Q: The target is a DED domain-containing protein from Bacilli: MANLKRNMIELVTDVKEGELVTKKYLTPPFIPLTVVYTAIDLISEIEKENKASEKDLIDKLIDFVAKDLYKEQFSKDELINGLHAPDAIGVLQAQIMFIAQGQQSDETKKFLEKKN

The starting binder is a nanobody: EVQLVESGGGLVQAGGSLRLSCVASGITLENRFMAWYRQPPGNERDWVATILRNQTSEADSVKGRFTVSRDNAKNTLYLQMNSLEPEDTATYYCWDFRLRIWGQGTLVTVSS

Computed backbone of the complex, before any changes:
Amino acid sequence: MANLKRNMIELVTDVKEGELVTKKYLTPPFIPLTVVYTAIDLISEIEKENKASEKDLIDKLIDFVAKDLYKEQFSKDELINGLHAPDAIGVLQAQIMFIAQGQQSDETKKFLEKKN
Amino acid sequence: EVQLVESGGGLVQAGGSLRLSCVASGITLENRFMAWYRQPPGNERDWVATILRNQTSEADSVKGRFTVSRDNAKNTLYLQMNSLEPEDTATYYCWDFRLRIWGQGTLVTVSS
């Protein structure tokens, strides 16, 4: 059996009694090369944008992660509202790095180790 | 031809600092999505930090200690490493996302 690499993202869905309620999502079990091409095109656009605001850049990363990488397992709104704001940019960039180099996040590695 | 050349590695005592440089030729680094990776001896290459335009991010293991920056005038990407620990011992590489090219790496050894 092929053991294809997957990445994980954890989104906050609720805060109850001062505690976070989260849900974890894995990338699809198979990610075609076209997703890499989409990421390259997206990054090229971001690199070349002369009038890009921070919001515009974040919106493009959000769209890619929700639609192209996680295949709408969660909505754009669920992603925007589920990321802790100080960490959000880093989390989004890390998802793109997974596509480029297969680098799983530390959280993914810990999660996958527990699935035994 | 496009090349990335890392420098600035060496032997340093724990608690010390180093600044790594990645000088590019054949491309202009401004705004580009680039990363620093490191490969500890006998281990896989791990992500350290990214920069896309003005937005940076660092791995949890180095957050608060390492800072990535870019000097457009010198066409150079930097990694400032502070409060170094023996676990930071690795060969450090810079990488360009869109071209998918690596530098040759620079070795950092942190002694206790």
């Amino acid at each position: 059996m092929a053991n294809l690499k997957r990445n994980m993202i954890e989104l906050v869905t609720d805060v109850k009694e001062g505690e976070l309620v989260t849900k974890k999502y894995l990338t699809p079990p198979f990610i075609p090369l076209t997703v890499v091409y989409t990421a390259i095109d997206l990054i090229s656009e971001i690199e070349k944008e002369n009038k890009a605001s921070e919001k515009d850049l974040i919106d493009k990363l959000i769209d890619f992660v929700a639609k192209d990488l996680y295949k709408e397992q969660f909505s754009k709104d669920e992603l925007i509202n589920g990321l802790h704001a100080p960490d959000a940019i880093g989390v989004l960039q890390a998802q793109i790095m997974f596509i480029a180099q297969g680098q799983q996040s530390d959280e993914t590695k810990k999660f996958l180790e527990k699935k035994n | 031809e496009v090349q990335l050349v890392e420098s600035g590695g060496g032997l340093v005592q724990a608690g010390g600092s180093l600044r790594l440089s990645c000088v590019a030729s054949g491309i202009t680094l401004e705004n580009r999505f680039m990363a620093w990776y490191r490969q500890p001896p006998g281990n896989e290459r791990d992500w350290v930090a990214t920069i896309l335009r003005n937005q940076t991010s660092e791995a949890d293991s180095v957050k608060g200690r390492f800072t990535v920056s870019r000097d457009n005038a010198k066409n150079t990407l930097y990694l400032q490493m502070n409060s170094l620990e023996p676990e930071d011992t690795a060969t450090y590489y810079c990488w360009d996302f869109r071209l998918r090219i690596w530098g040759q790496g620079t070795l950092v050894t942190v002694s206790s």

Where do they meet?

A: On a mostly helical surface. Numbering each chain sequentially, the binder's CDR1 and CDR3 cover target I43, E47, I96 and M97, while CDR2 reaches target I46, E54, L57 and Q93. All structures and outcomes here are model predictions, so experiments might disagree.

Q: In the first round, do you estimate that R32→F/F97→Q/R98→S strengthens, weakens or preserves binding?

A: Weakens it greatly, by this estimate. No reliable pose emerges. Binder R32 and R98 engage target E47 in the baseline, and F97 fills a greasy patch around target I40, I43 and I96. Losing both charges and the ring may be too much.

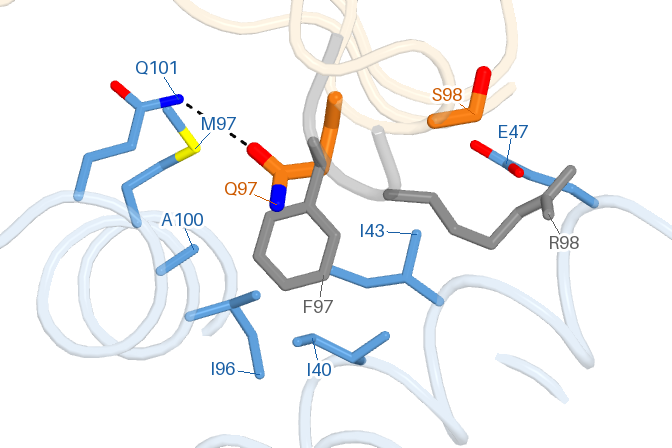
F97→Q/R98→S near target I43, E47 and I96, with old side chains gray, new ones orange and target residues blue. These views use one predicted model apiece and draw its polar contacts as dashes; the text follows the consensus of the predictions, so the two can differ.

Q: What's F33→Y/W95→Y/F97→L likely to do to binding?

A: Likely diminish it sharply. Binder Y95 hydrogen-bonds to target Q101, but Y33 lets go of target Q93 and M97, and L97 trades the whole patch for M97 alone. Thinner hydrophobic coverage is a plausible cause.

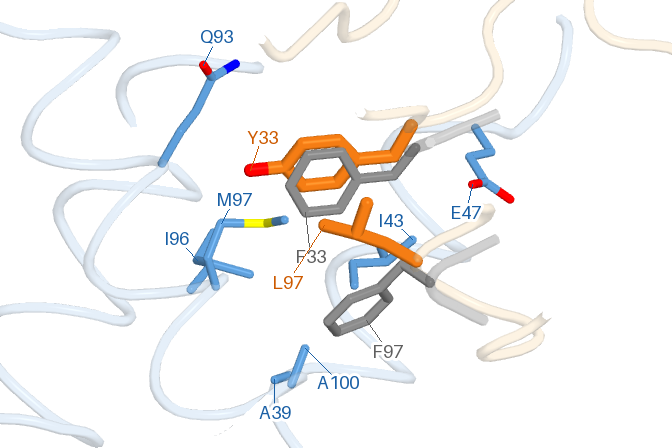
F33→Y/F97→L beside target I43, I96 and M97.

Q: Should I prioritize F33→W/R100→L?

A: No, predicted binding falls steeply. Binder W33 keeps the phenylalanine's partners, but L100 cannot replace arginine's hydrogen bond to the target A100 backbone. Binder T50 also loses target Q93 and M97. Either mutation could be responsible.

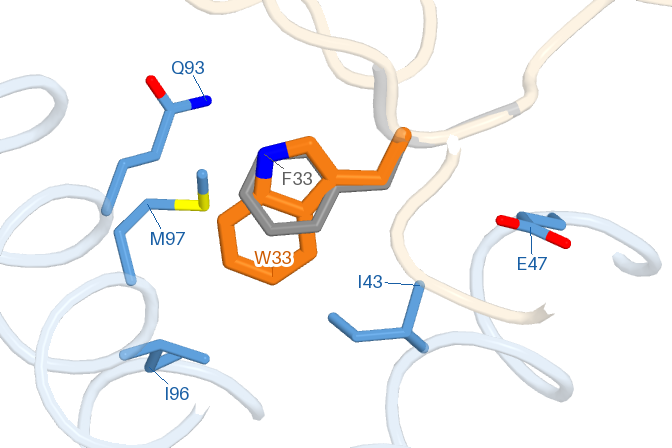
F33→W among target I43, Q93, I96 and M97.

Q: Would Q55→S/R98→K compromise the binder's hold?

A: Yes, it probably loosens. Binder K98 keeps the salt bridge to target E47 but leaves S44. Serine seems too short at binder 55, only grazing target E54, I89 and Q93 where glutamine packs and hydrogen-bonds.

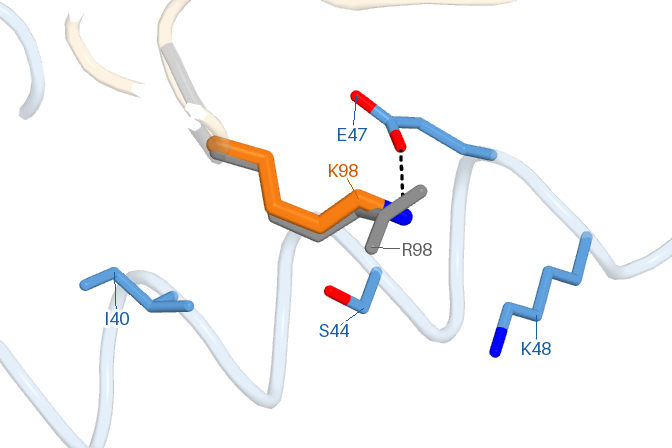
R98→K near target S44, E47 and K48.

Q: What's your estimate for R32→N/A35→F/R98→L?

A: Much weaker binding. Binder N32 still touches target E47, and L98 trades a salt bridge for packing around target I40 and I43. Binder F35 reaches target M97 as F33 loses it, which may reflect crowding.

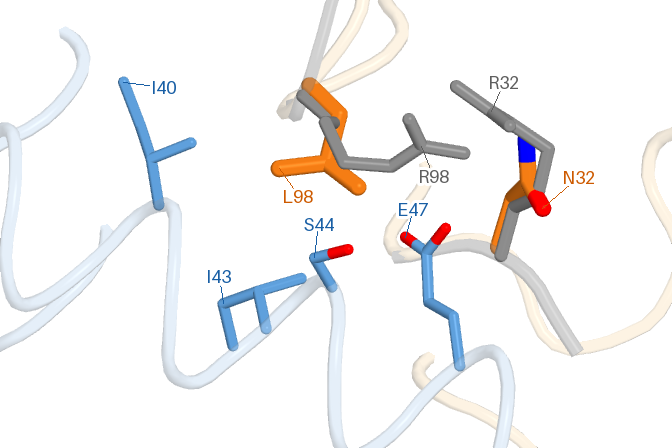
R32→N/R98→L beside target I40, I43, S44 and E47.

Q: What's R53→L/F97→L likely to do?

A: Likely diminish binding. Binder L53 still rests on target I46 and L57, but cannot make arginine's hydrogen bonds to the backbone of target I46, E47 and E49. Binder L97 covers less of the patch, keeping target I43 and A100.

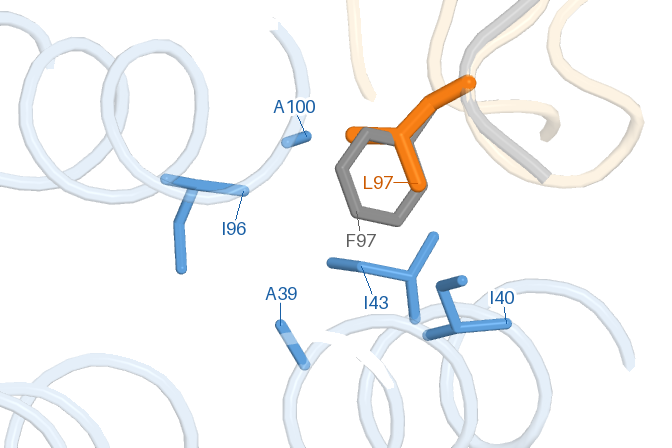
F97→L against target I40, I43, I96 and A100.

Q: Is R32→M/T50→D worth prioritizing?

A: No, predicted binding drops heavily, with no dependable pose. Binder T50 hydrogen-bonds to target Q93 and lies against M97. Burying a carboxylate there could be costly, as could removing the binder's positive charge beside target E47.

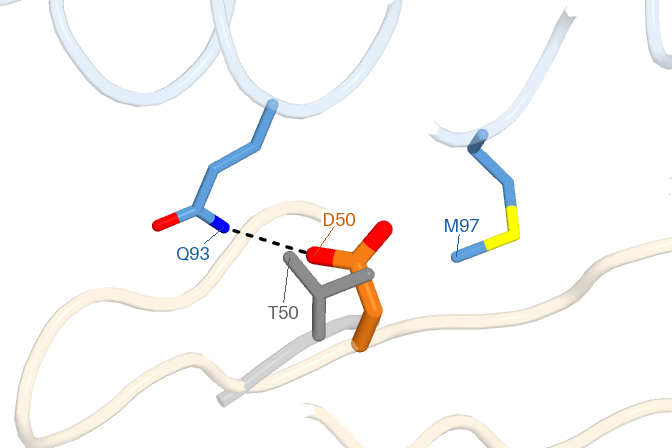
T50→D near target Q93 and M97.

Q: Would Q55→H/W95→S compromise the hold?

A: Unlikely; it probably stays about the same, so the baseline stands. Binder H55 preserves the hydrogen bonds to target E54 and Q93. Binder S95 gives up tryptophan's packing on target M97, A100 and Q101, while binder W47 picks up A94 and M97, perhaps compensating.

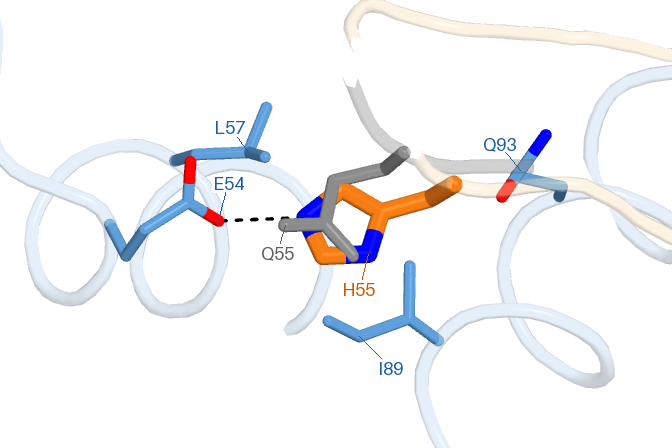
Q55→H beside target E54, I89 and Q93.

Q: Does W95→L/R98→T strengthen, weaken or preserve binding?

A: Strengthens it, by this estimate, and this becomes the baseline. Binder L95 keeps target M97 and Q101. Binder T98 gives up the salt bridge to target E47, escapes the like charge of K48 and settles on I40 and I43. Its methyl group may suit those isoleucines, though neither mutation is tested alone.

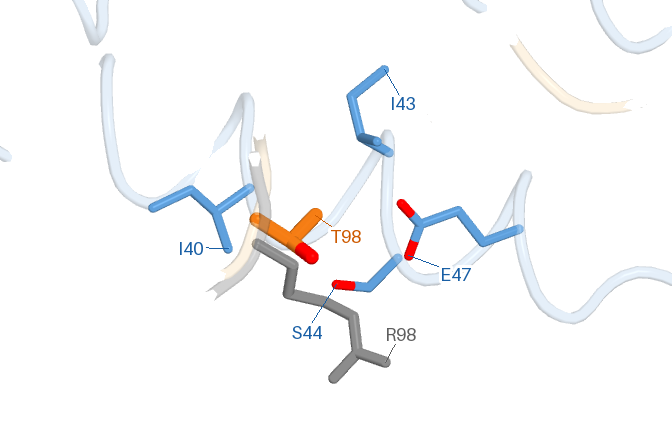
R98→T beside target I40, I43, S44 and E47.

Q: What's T50→Y/F97→L likely to do?

A: Likely diminish binding severely. The mutations enlarge the binder side chain facing target Q93 and shrink the one in the greasy patch. With no trustworthy pose, contacts cannot explain the result.

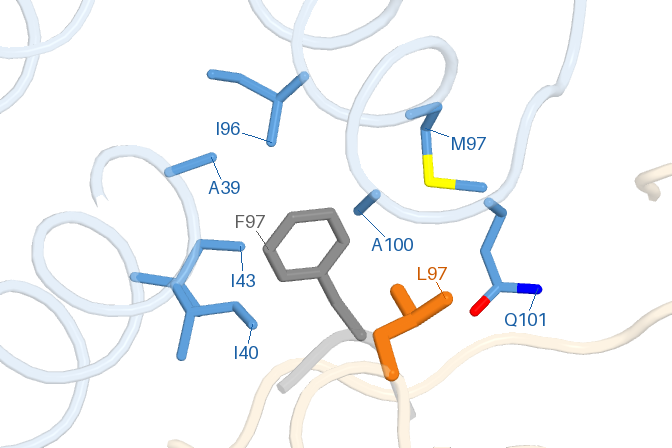
F97→L near target I40, I43, I96 and M97.

Q: Should I prioritize R53→N/F97→W?

A: No, binding is expected to fall. Binder W97 keeps all the phenylalanine's partners, whereas N53 loses the backbone hydrogen bonds and merely brushes target E49, A52 and L57. That points toward position 53, since asparagine is polar but lacks arginine's reach.

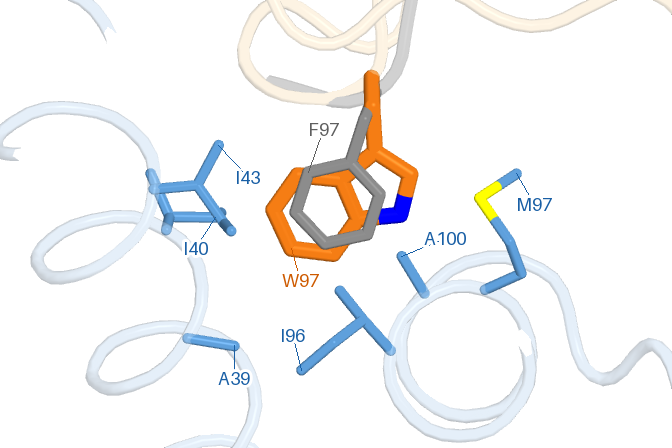
F97→W against target I40, I43, I96 and M97.

Q: Would E30→K/T50→Y/F97→L compromise the hold?

A: Yes, probably badly, and the pose moves. Binder K30 newly touches target E49, and Y50 swaps the Q93 hydrogen bond for one to the A94 backbone. Binder L97 abandons the isoleucines for target M97 and Q101. Adding the lysine does not rescue the earlier pair.

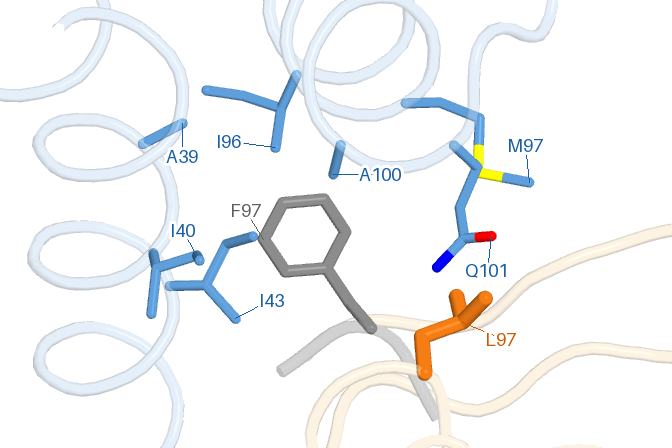
F97→L near target I43, M97 and Q101.

Q: What's your estimate for R53→I/T98→I?

A: Far weaker binding, with a displaced pose. Binder I98 keeps threonine's partners, target I40 and I43, but I53 has no lasting contact. Losing arginine's grip on the target backbone may let CDR2 slip, and binder Q55 does lose its hydrogen bond to target E54.

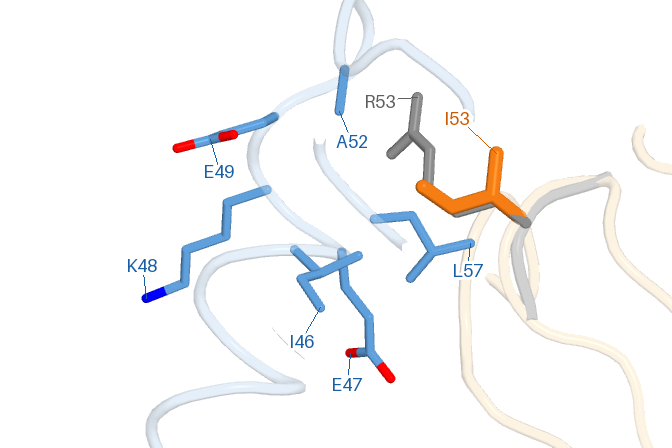
R53→I near target I46, E47, E49 and L57.

Q: What's R32→E/R100→L likely to do?

A: Likely diminish binding greatly, leaving no credible pose. In this baseline, binder R100 only skims the target, while R32 forms a salt bridge with target E47. Glutamate would turn that attraction into repulsion, making it the likelier cause.

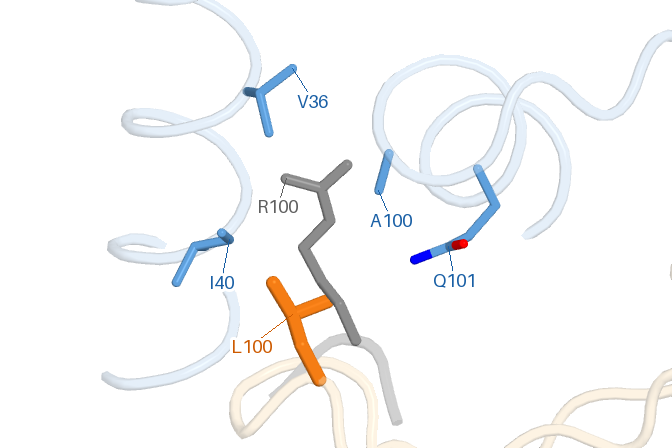
R100→L near target V36, I40, A100 and Q101.

Q: Should I prioritize T50→Y/Q55→L?

A: Yes, predicted binding rises, and both mutations join the baseline. Binder Y50 spreads over target Q93, A94 and M97. Threonine's hydrogen bond to Q93 goes, but binder S57 supplies one. Binder L55 loses the hydrogen bond to target E54, yet packs against E54 and L57 and bonds to Q93 through its backbone. Added nonpolar contact may explain the gain.

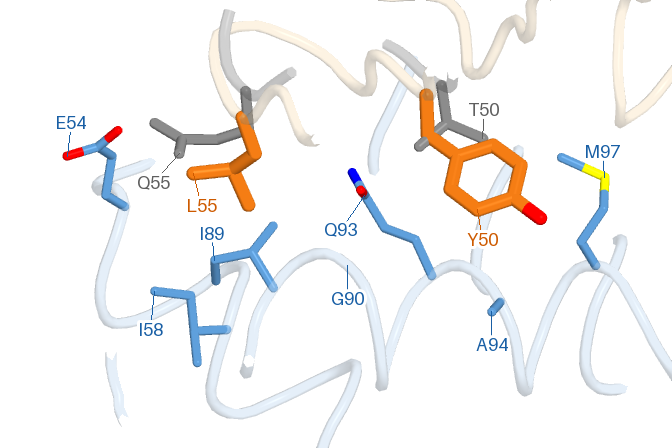
T50→Y/Q55→L beside target E54, Q93, A94 and M97.

Q: Would L55→E/S57→I compromise the hold?

A: Yes, probably severely, and the binder shifts. Its E55 leaves target E54 and L57 for I89, G90 and Q93, perhaps repelled by E54. Binder I57 finds target A94, M97 and F98 but forfeits serine's hydrogen bond to Q93.

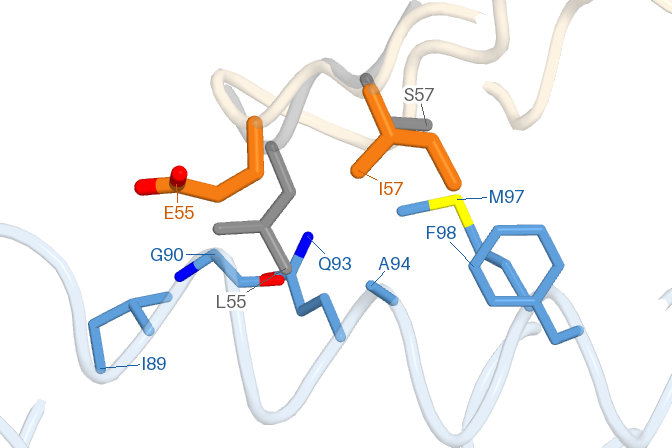
L55→E/S57→I near target I89, Q93 and M97, with the old binder laid onto the new pose.

Q: Does R32→K/I51→P strengthen, weaken or preserve binding?

A: Weakens it greatly, by this estimate, and no convincing pose forms. Lysine retains the charge facing target E47. Binder I51 hardly meets target Q93, but proline could distort the strand leading into CDR2.

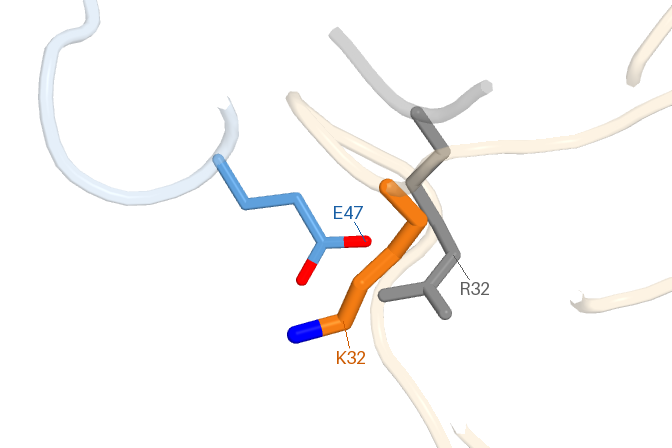
R32→K near target E47.

Q: What's R32→K/F97→L/R100→N likely to do?

A: Likely enhance binding, so all are kept. Binder K32 retains the salt bridge to target E47, which casts suspicion on the proline in the previous round. Binder L97 leaves the isoleucines for target M97, A100 and Q101, and N100 hydrogen-bonds to Q101 instead of the A100 backbone. Binder Y37 and W47 gain hydrogen bonds to target Q103. These polar contacts may offset the smaller side chain at 97.

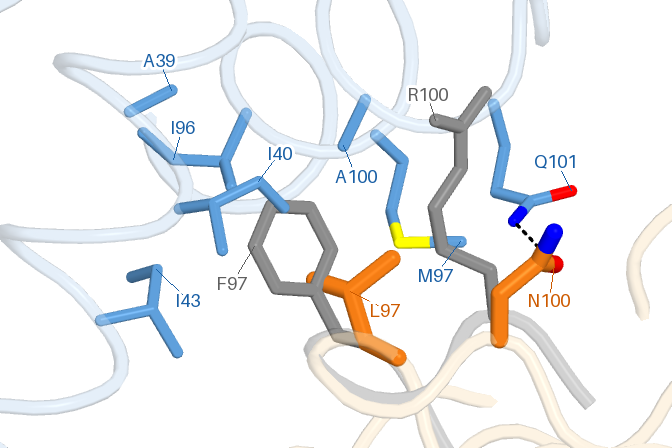
F97→L/R100→N beside target M97, A100 and Q101.

Q: Which design comes out best?

A: That last one, with R32→K/T50→Y/Q55→L/W95→L/F97→L/R98→T/R100→N. Its interface is modelled confidently, and it is predicted to bind far better than the start: EVQLVESGGGLVQAGGSLRLSCVASGITLENKFMAWYRQPPGNERDWVAYILRNLTSEADSVKGRFTVSRDNAKNTLYLQMNSLEPEDTATYYCLDLTLNIWGQGTLVTVSS

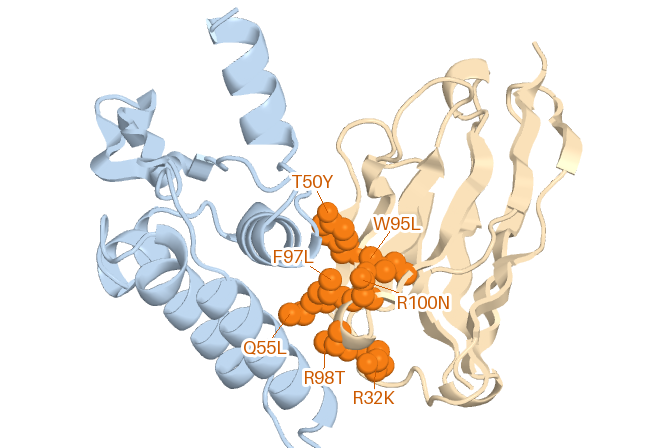
The final complex, with the target pale blue, the binder pale orange and side chains that differ from the start as orange spheres.

Q: What does this target want from a binder?

A: The predictions favor a nonpolar center ringed by polar anchors. Binder F33 covers target I43, I96 and M97, while Y50 and L55 extend the packing toward Q93 and L57. Binder R53 grips the target backbone around I46 and E49, and every round replacing it fares worse. Arginine or lysine at binder 32 pairs with target E47.

In CDR3, the favored combination is leucine at 95 and 97, threonine at 98 and asparagine at 100, facing target I43, M97 and Q101. Binder S57 hydrogen-bonds to target Q93, and framework residues Y37, D46 and W47 hold target Q103.

The predictions argue against acidic residues at binder 32, 50 and 55, proline at 51, and larger rings at 33. These are inferences, because mutations always come in groups. Context matters too: T50→Y, F97→L and R32→K each appear in a much poorer design as well as in the best one.